Client: What surface of the target does this binder cover?

Consultant: The target is an NAD(P)-dependent dehydrogenase of the short-subunit alcohol dehydrogenase family, from Micrococcales. The binder, a 63-residue minibinder, lays its first strand along an exposed target strand and rests a helix on a neighboring target helix. All structures and binding effects here are computed, not measured.

Client: The target sequence is: MASIHGSVAAVNNGAYTAAKHGVVGITKNAAAEYGEQGLRINSVGPGCITTPLLENSMDAETFEGLKAKHPLGRLGTAEEVAKLVNFLLSDDASFVTGAYYLIDGGYTAV

The starting binder, our current lead, is: HRAHPPRLDIVIVREGEGARALRRLQRQLMAAIRAWLERQERPDAPDAPERVVLVPERDPPAQ

A model of the two together, with the target as the first chain:
């Protein structure tokens, strides 16, 4: 893991927005330009990610409503996002490049 | 393995929004690629990571 000191490693709680088009474009352009030199580059878009602190601070009715907006019936965890990231970085994903992967428990599908 | 170019694997975790976040992401990305290319070209360059995660900051105060 390089260069993390210069950026905040925030687990996101942001809305899915038009910014995905910019990140998708950056990902595709870099993959196309540097692929022959050995670059694989992908991006992930996490949805609503919970923490124990968030669960303990949100009123129960609001939290249940938020869970119900997800087809999987829950929020995601940072570990679930990290597992996808680790897969994309691994040799098991050797032919995967230039792609954007939404990981949101189905929130945006409905 | 200097007989083949080292691989560079990057994952961007999107959580930043807006033009400032994208500009910071582009700068971070180019810096990572440049460091990796420099490692290929100069024997005394610092090692560059082969696996990089970029997390563009959310930018609430500067929105």
């Amino acid at each position: 893991m390089a260069s993390i000191h210069g950026s905040v490693a925030a687990v996101n709680n942001g809305a899915y927005t038009a910014a995905k088009h910019g990140v998708v474009g950056i990902t595709k352009n870099a993959a196309a330009e540097y692929g022959e030199q050995g670059l694989r580059i992908n991006s992930v878009g996490p949805g609503c990610i919970t923490t124990p602190l968030l669960e303990n601070s949100m009123d129960a009715e609001t939290f249940e409503g938020l869970k119900a907006k997800h087809p999987l019936g829950r929020l995601g965890t940072a570990e679930e996002v990290a597992k996808l990231v680790n897969f994309l970085l691994s040799d098991d994903a050797s032919f995967v490049t230039g792609a954007y992967y939404l990981i949101d428990g189905g929130y945006t599908a409905v | 393995h200097r007989a083949h170019p080292p691989r560079l694997d990057i994952v961007i975790v999107r959580e930043g929004e807006g033009a400032r976040a994208l500009r910071r992401l582009q700068r971070q990305l180019m810096a990572a690629i440049r460091a990796w290319l420099e490692r290929q070209e100069r024997p005394d360059a610092p090692d560059a990571p082969e696996r990089v995660v970029l997390v563009p900051e959310r930018d609430p105060p500067a929105q």

Would L22F with L29M likely compromise its hold? Binder Leu22 sits against target Gly22 and Val23, and binder Leu29 against target Ile41.

Consultant: Unlikely; the predicted hold stays about the same, so the lead stands. Phe22 additionally reaches target His21 and Ile26, and Met29 adds Ile26 and Ala30, while binder Val13 loses target Val44. This helix face seems to accept other hydrophobic side chains without rewarding them.

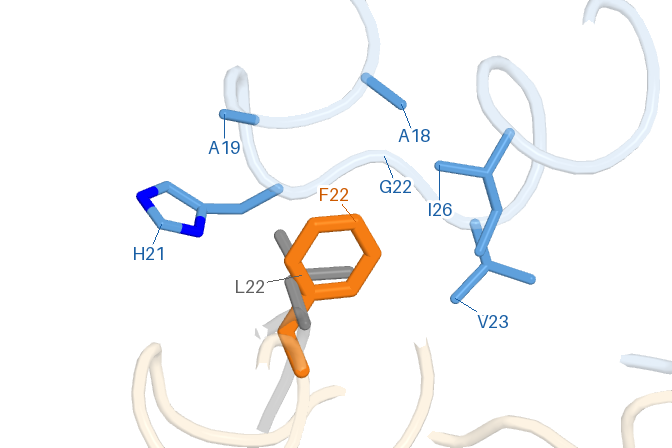
L22F beside target His21, Gly22, Val23 and Ile26, with the old side chain gray, the new orange and the target blue. Dashes in these pictures mark polar contacts in a single prediction; the text follows the consensus of the predictions, so the two can differ.

Client: Imagine a candidate differing only by I12Q and E17D. Binder Ile12 contacts target Val23 and Ser43 and makes backbone hydrogen bonds to Asn42 and Val44; binder Glu17, in a loop, has no lasting contact. How would predicted affinity compare?

Consultant: Far lower, with no reliable binding arrangement. I suspect the polar glutamine, which replaces a hydrophobic residue well suited to strands, though the substitutions are not separated.

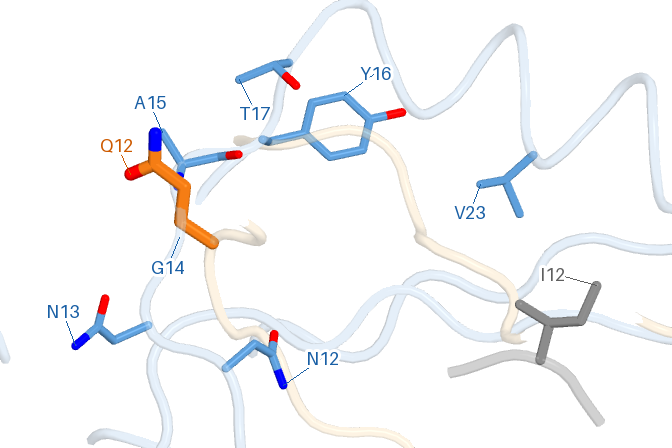
I12Q overlaid on the earlier pose, with target Tyr16, Thr17 and Val23.

Client: What is your verdict on M30I with P49L? Binder Met30, in the helix, grazes target Tyr34, and loop residue Pro49 makes no stable contact.

Consultant: A predicted hindrance. Neither new residue engages the target, and contact with target Ile26 shifts from binder Leu25 to Leu22 and Gln26. The helix may settle differently, but the contacts do not clearly explain the loss.

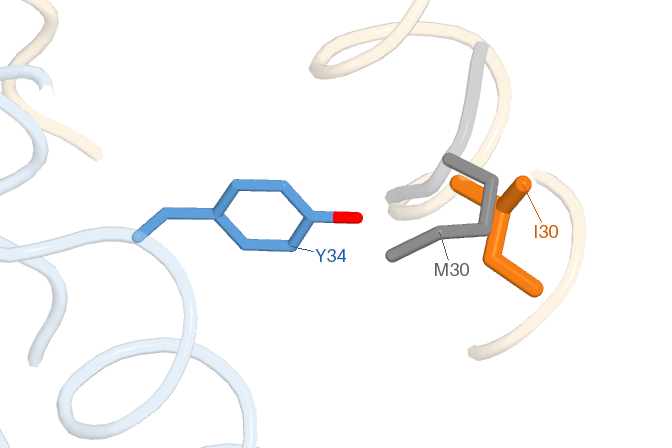
M30I with target Tyr34.

Client: Would I10T with L25V likely weaken the hold? Binder Ile10 lies against target Leu39 and Ile41, its backbone bonded to Arg40 and Asn42. Binder Leu25 touches target Ile26.

Consultant: Yes, the predicted hold is far weaker, and no dependable pose emerges. Both side chains shrink and threonine adds polarity, probably leaving hydrophobic target surface poorly covered.

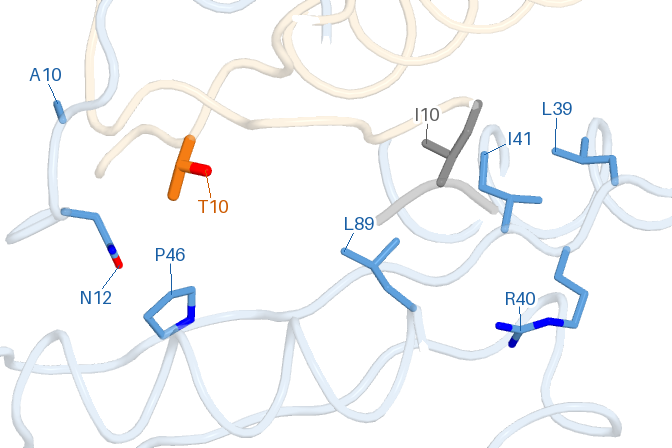
I10T overlaid on the earlier pose, with target Leu39, Arg40 and Ile41.

Client: Suppose the lead carries V11Y and E57L. Binder Val11 nestles against target Val85, Leu88 and Leu89, while binder Glu57 has no regular partner. How does it compare?

Consultant: Expected affinity is much lower, and the placement is uncertain. Tyrosine may be too bulky for the space valine fills, although E57L could contribute.

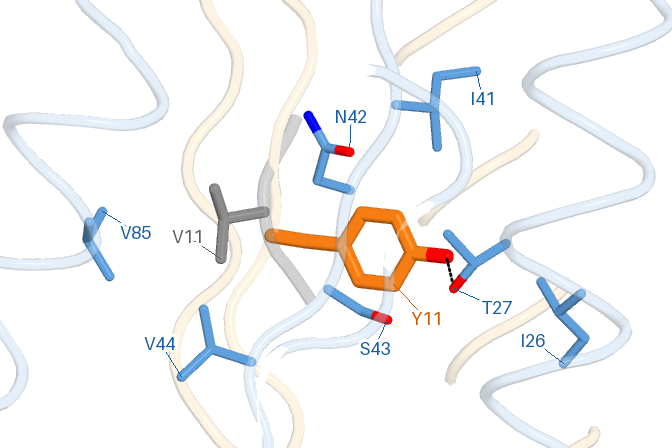
V11Y with target Ile41, Val44 and Val85.

Client: Are V13M and E57D a help, a hindrance or neither? Binder Val13 rests on target Val44 and Pro46; Glu57 again has no steady role at the interface.

Consultant: A large predicted hindrance, with no convincing complex. Valine's short, branched side chain favors strands, and the longer methionine may fit poorly. E57D is chemically milder but cannot be cleared.

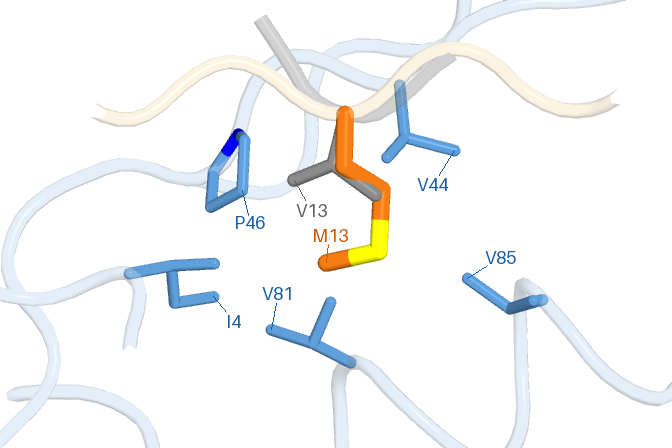
V13M with target Val44, Pro46 and Val85.

Client: Would L8F with D9G likely loosen the grip? Binder Leu8 touches target Leu39 and makes backbone hydrogen bonds to Gly38 and Arg40. Binder Asp9 forms a salt bridge with target Arg40.

Consultant: Yes, severely in the prediction, which finds no trustworthy pose. Glycine removes the charge pair and makes the strand more flexible, while phenylalanine may crowd its site. Either could be responsible.

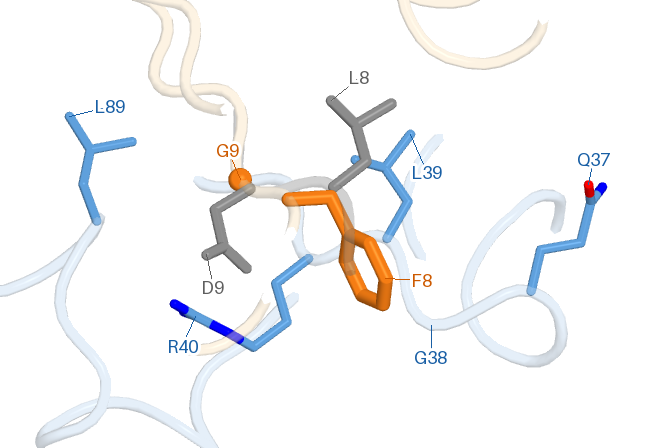
L8F and D9G with target Gly38, Leu39 and Arg40.

Client: Picture R14N with E17S. Binder Arg14 contacts target Val23, hydrogen-bonds to Tyr100 and pairs with the Val44 backbone. Binder Glu17 has no firm contact. What happens to predicted affinity?

Consultant: It is higher, and this candidate becomes the current lead. Asn14 keeps the Val23 contact and both bonding partners, and Ser17 brushes target Ala15 and Ala19. Shorter side chains may settle more easily here, but the contacts change too little to explain the gain.

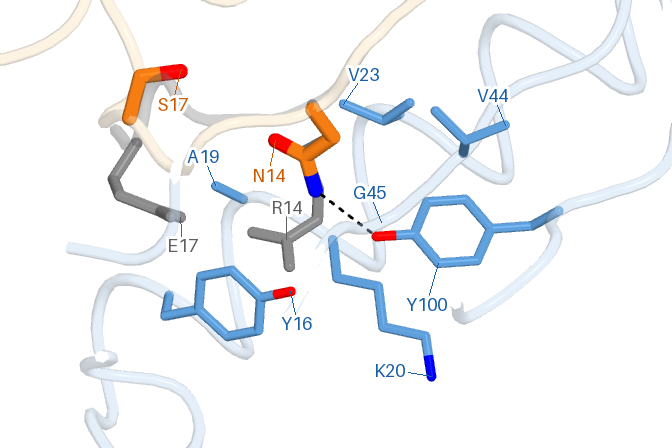
R14N and E17S with target Ala19, Val23, Val44 and Tyr100.

Client: Your verdict on I10L with V52L? Binder Ile10 covers target Leu39 and Ile41, and Val52, on the binder's second strand, just reaches target Leu89.

Consultant: Neither help nor hindrance is predicted, so we keep the lead. Leu10 retains the backbone bonds and Ile41 but loses Leu39; Leu52 still only skims Leu89. Binder Val11 gains target Val44, and binder Leu22 and Gln26 gain Ile26. A similarly sized hydrophobic residue appears sufficient at position 10.

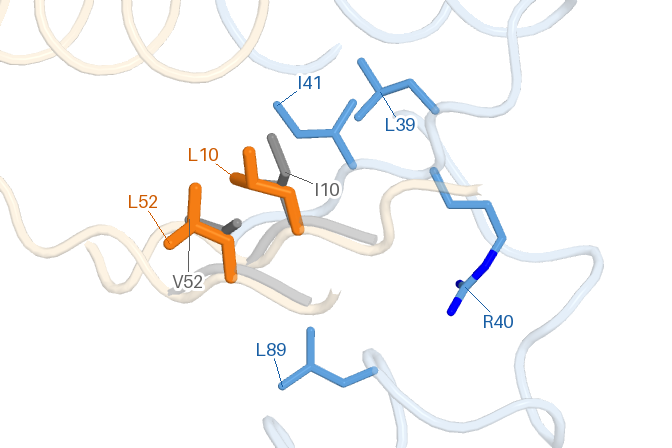
I10L and V52L with target Leu39, Ile41 and Leu89.

Client: Would V11S, V13K, G16L and S17W likely compromise the hold? Binder Val11 meets target Val85, Leu88 and Leu89, and Val13 meets Val44 and Pro46. In the binder's loop, Gly16 grazes target Tyr16, and Ser17 grazes Ala15 and Ala19.

Consultant: Yes, the modelled hold is far worse, with no settled pose. Polar and charged groups probably suit the valines' hydrophobic surroundings badly, and the bulkier loop may add strain.

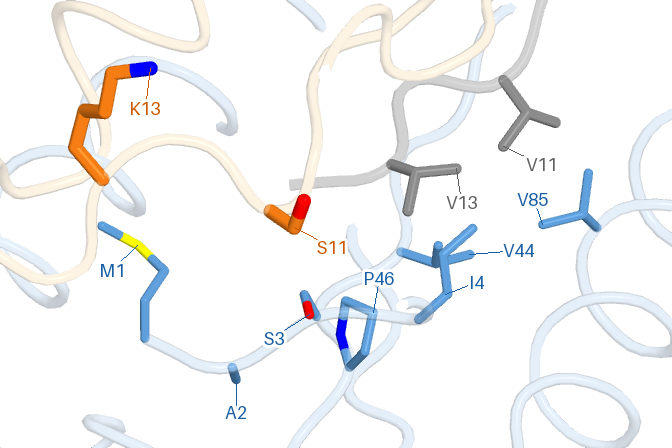
V11S and V13K overlaid on the earlier pose, with target Val44, Pro46 and Val85.

Client: Imagine R7Q with I10Q. Binder Arg7 forms a salt bridge with target Asp91, and Ile10 sits on target Leu39 and Ile41. How would the computed affinity compare?

Consultant: Far lower, without a credible placement. The salt bridge is no longer possible, and an amide replaces a hydrophobic side chain. The latter echoes the threonine candidate, though neither isolates position 10.

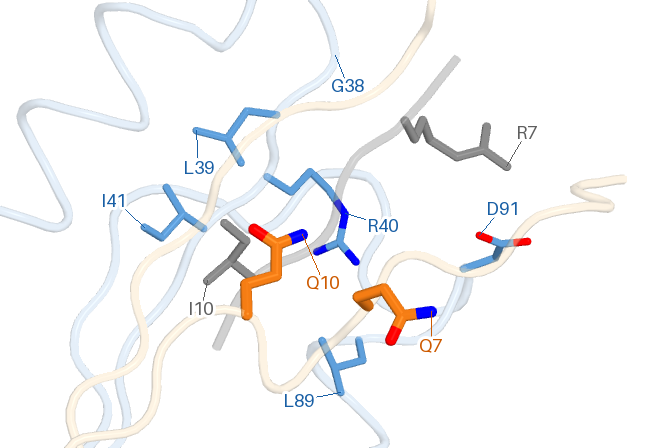
I10Q and R7Q overlaid on the earlier pose, with target Leu39, Ile41 and Asp91.

Client: How do you judge L8R with I12T? Binder Leu8 contacts target Leu39, Ile12 contacts target Ser43, and both pair their backbones with the target.

Consultant: A major predicted hindrance; the binder finds no reliable position. Threonine keeps isoleucine's branching, so shape alone may not suffice, but arginine near target Arg40 could also be at fault.

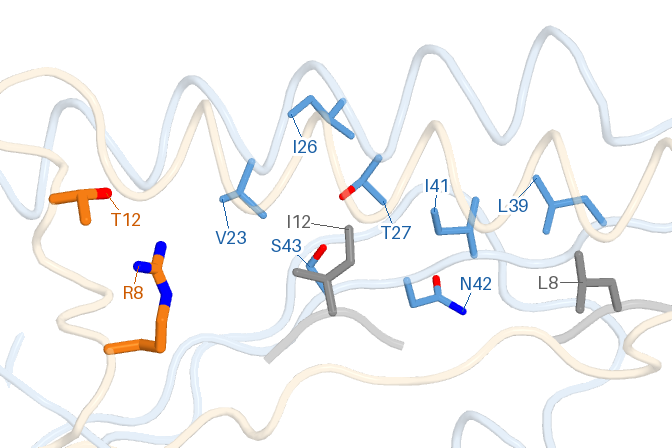
I12T and L8R overlaid on the earlier pose, with target Leu39, Ile41 and Ser43.

Client: Would W36H with P56I likely weaken the hold? Binder Trp36, in the helix, barely reaches target Gln37, and Pro56, on the second strand, has no consistent contact.

Consultant: Unlikely; the hold is predicted to tighten, making this the current lead. Binder His36 and Gln40 both hydrogen-bond to the backbone of target Gln37. Binder Ile56 meets target Val23, and Val11 gains Val44. Histidine may suit this polar loop, and isoleucine suits a strand better than proline, so either could help.

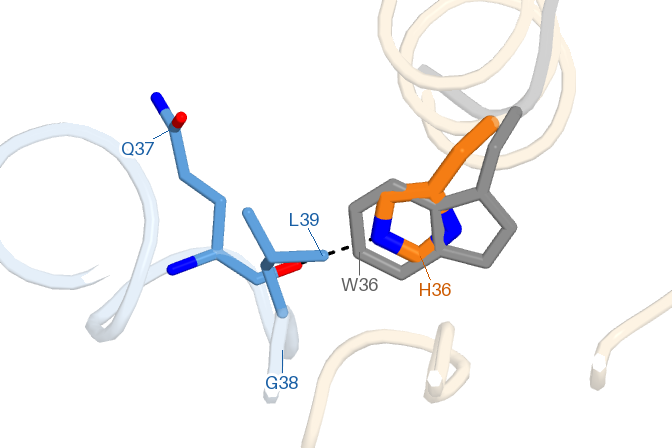
W36H with target Gln37, Gly38 and Leu39.

Client: Consider D9Q, I10N, V11L and N14M together. Binder Asp9 pairs with target Arg40, though near the like-charged Asp91. Ile10 covers target Leu39 and Ile41; Val11 touches Val44, Val85, Leu88 and Leu89; Asn14 contacts Val23 and bonds to Val44 and Tyr100. How does affinity compare?

Consultant: It is predicted to be far lower, and the binder sits differently. Gln9 has no stable partner, Asn10 moves to target Leu89, Leu11 only brushes Val85, and Met14 lies on Ala19. The backbone bonds at positions 10 and 14 are gone, suggesting these changes together disrupt the strand pairing.

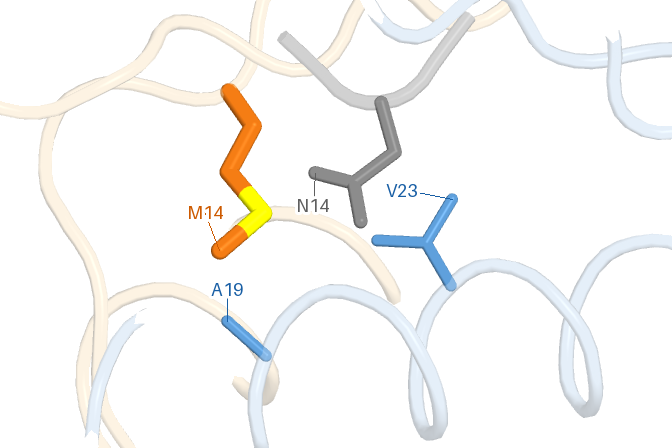
N14M with target Ala19 and Val23, the old binder overlaid on the new pose.

Client: Do L8E and L22M help or hinder? Binder Leu8 rests on target Leu39, and binder Leu22 on target Gly22.

Consultant: They are predicted to hinder greatly, leaving no well-defined pose. Position 22 accepts phenylalanine in an earlier candidate, so a charge beside target Leu39 is the likelier culprit.

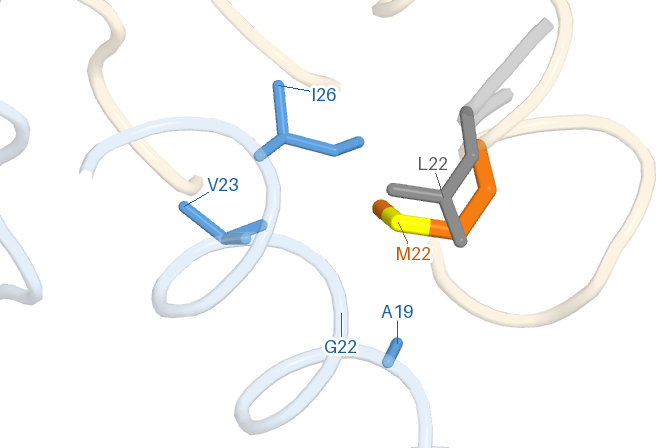
L22M with target Ala19, Gly22, Val23 and Ile26.

Client: Would N14Y, S17D, Q40L and E41K likely compromise the hold? Binder Asn14 touches target Val23 and Tyr100, bonding to Tyr100 and Val44. Ser17 rests on target Ala19, Gln40 bonds to the target's Gln37 backbone, and Glu41 has no lasting contact.

Consultant: Unlikely; the predicted hold tightens, and this becomes the current lead. Tyr14 keeps Val23 and the Val44 backbone bond but loses Tyr100. Asp17 skims Ala19, Leu40 lies against Gln37, and Lys41 makes no steady contact. Binder Glu15 gains target Pro46, while Val11 and Val13 lose Val44 and Ile56 loses Val23. These exchanges do not readily explain the gain, but the Tyr100 bond appears dispensable.

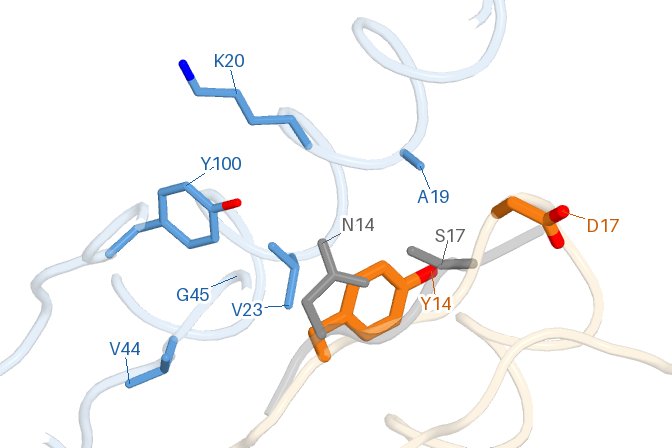
N14Y and S17D with target Ala19, Val23, Val44 and Tyr100.

Client: Which design is best overall?

Consultant: That one, predicted to bind far better than the start, with a confidently modelled interface. It carries R14Y, E17D, W36H, Q40L, E41K and P56I.

Its sequence is: HRAHPPRLDIVIVYEGDGARALRRLQRQLMAAIRAHLERLKRPDAPDAPERVVLVIERDPPAQ

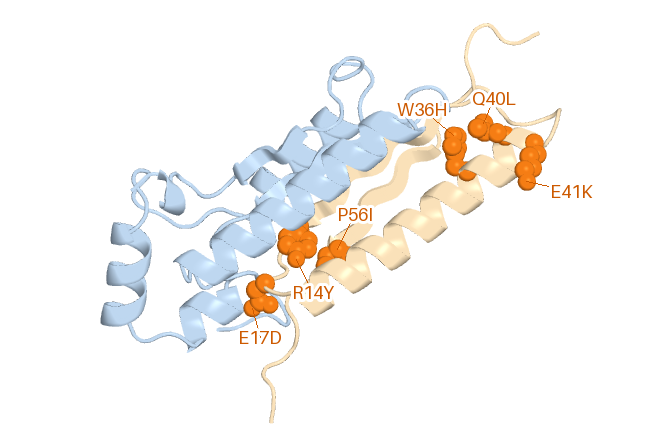
The final complex, with the target pale blue, the binder pale orange and side chains that differ from the start as orange spheres.

Client: So what does this target want from a binder?

Consultant: The predictions favor a strand whose positions 8, 10, 12 and 14 pair with the target backbone from Gly38 to Val44. They favor leucine at 8, isoleucine or leucine at 10, isoleucine at 12, and compact valines at 11 and 13, facing the target's Val85, Leu88 and Leu89 patch and Pro46 respectively. Position 14 is more permissive, accepting arginine, asparagine or tyrosine.

Around that strand, the favored designs keep binder Arg7 and Arg51 against target Asp91, and binder Asp9 against target Arg40. Hydrophobic helix residues at 22, 25, 29 and 33 cover target Gly22, Val23, Ile26, Ile41 and Tyr34, with His36 and Leu40 meeting Gln37.

Substitutions always come in groups here, so individual effects remain inferences. Still, the predictions favor varying the interface's edges and avoiding polar, charged or bulkier side chains at binder positions 8 and 10 through 13.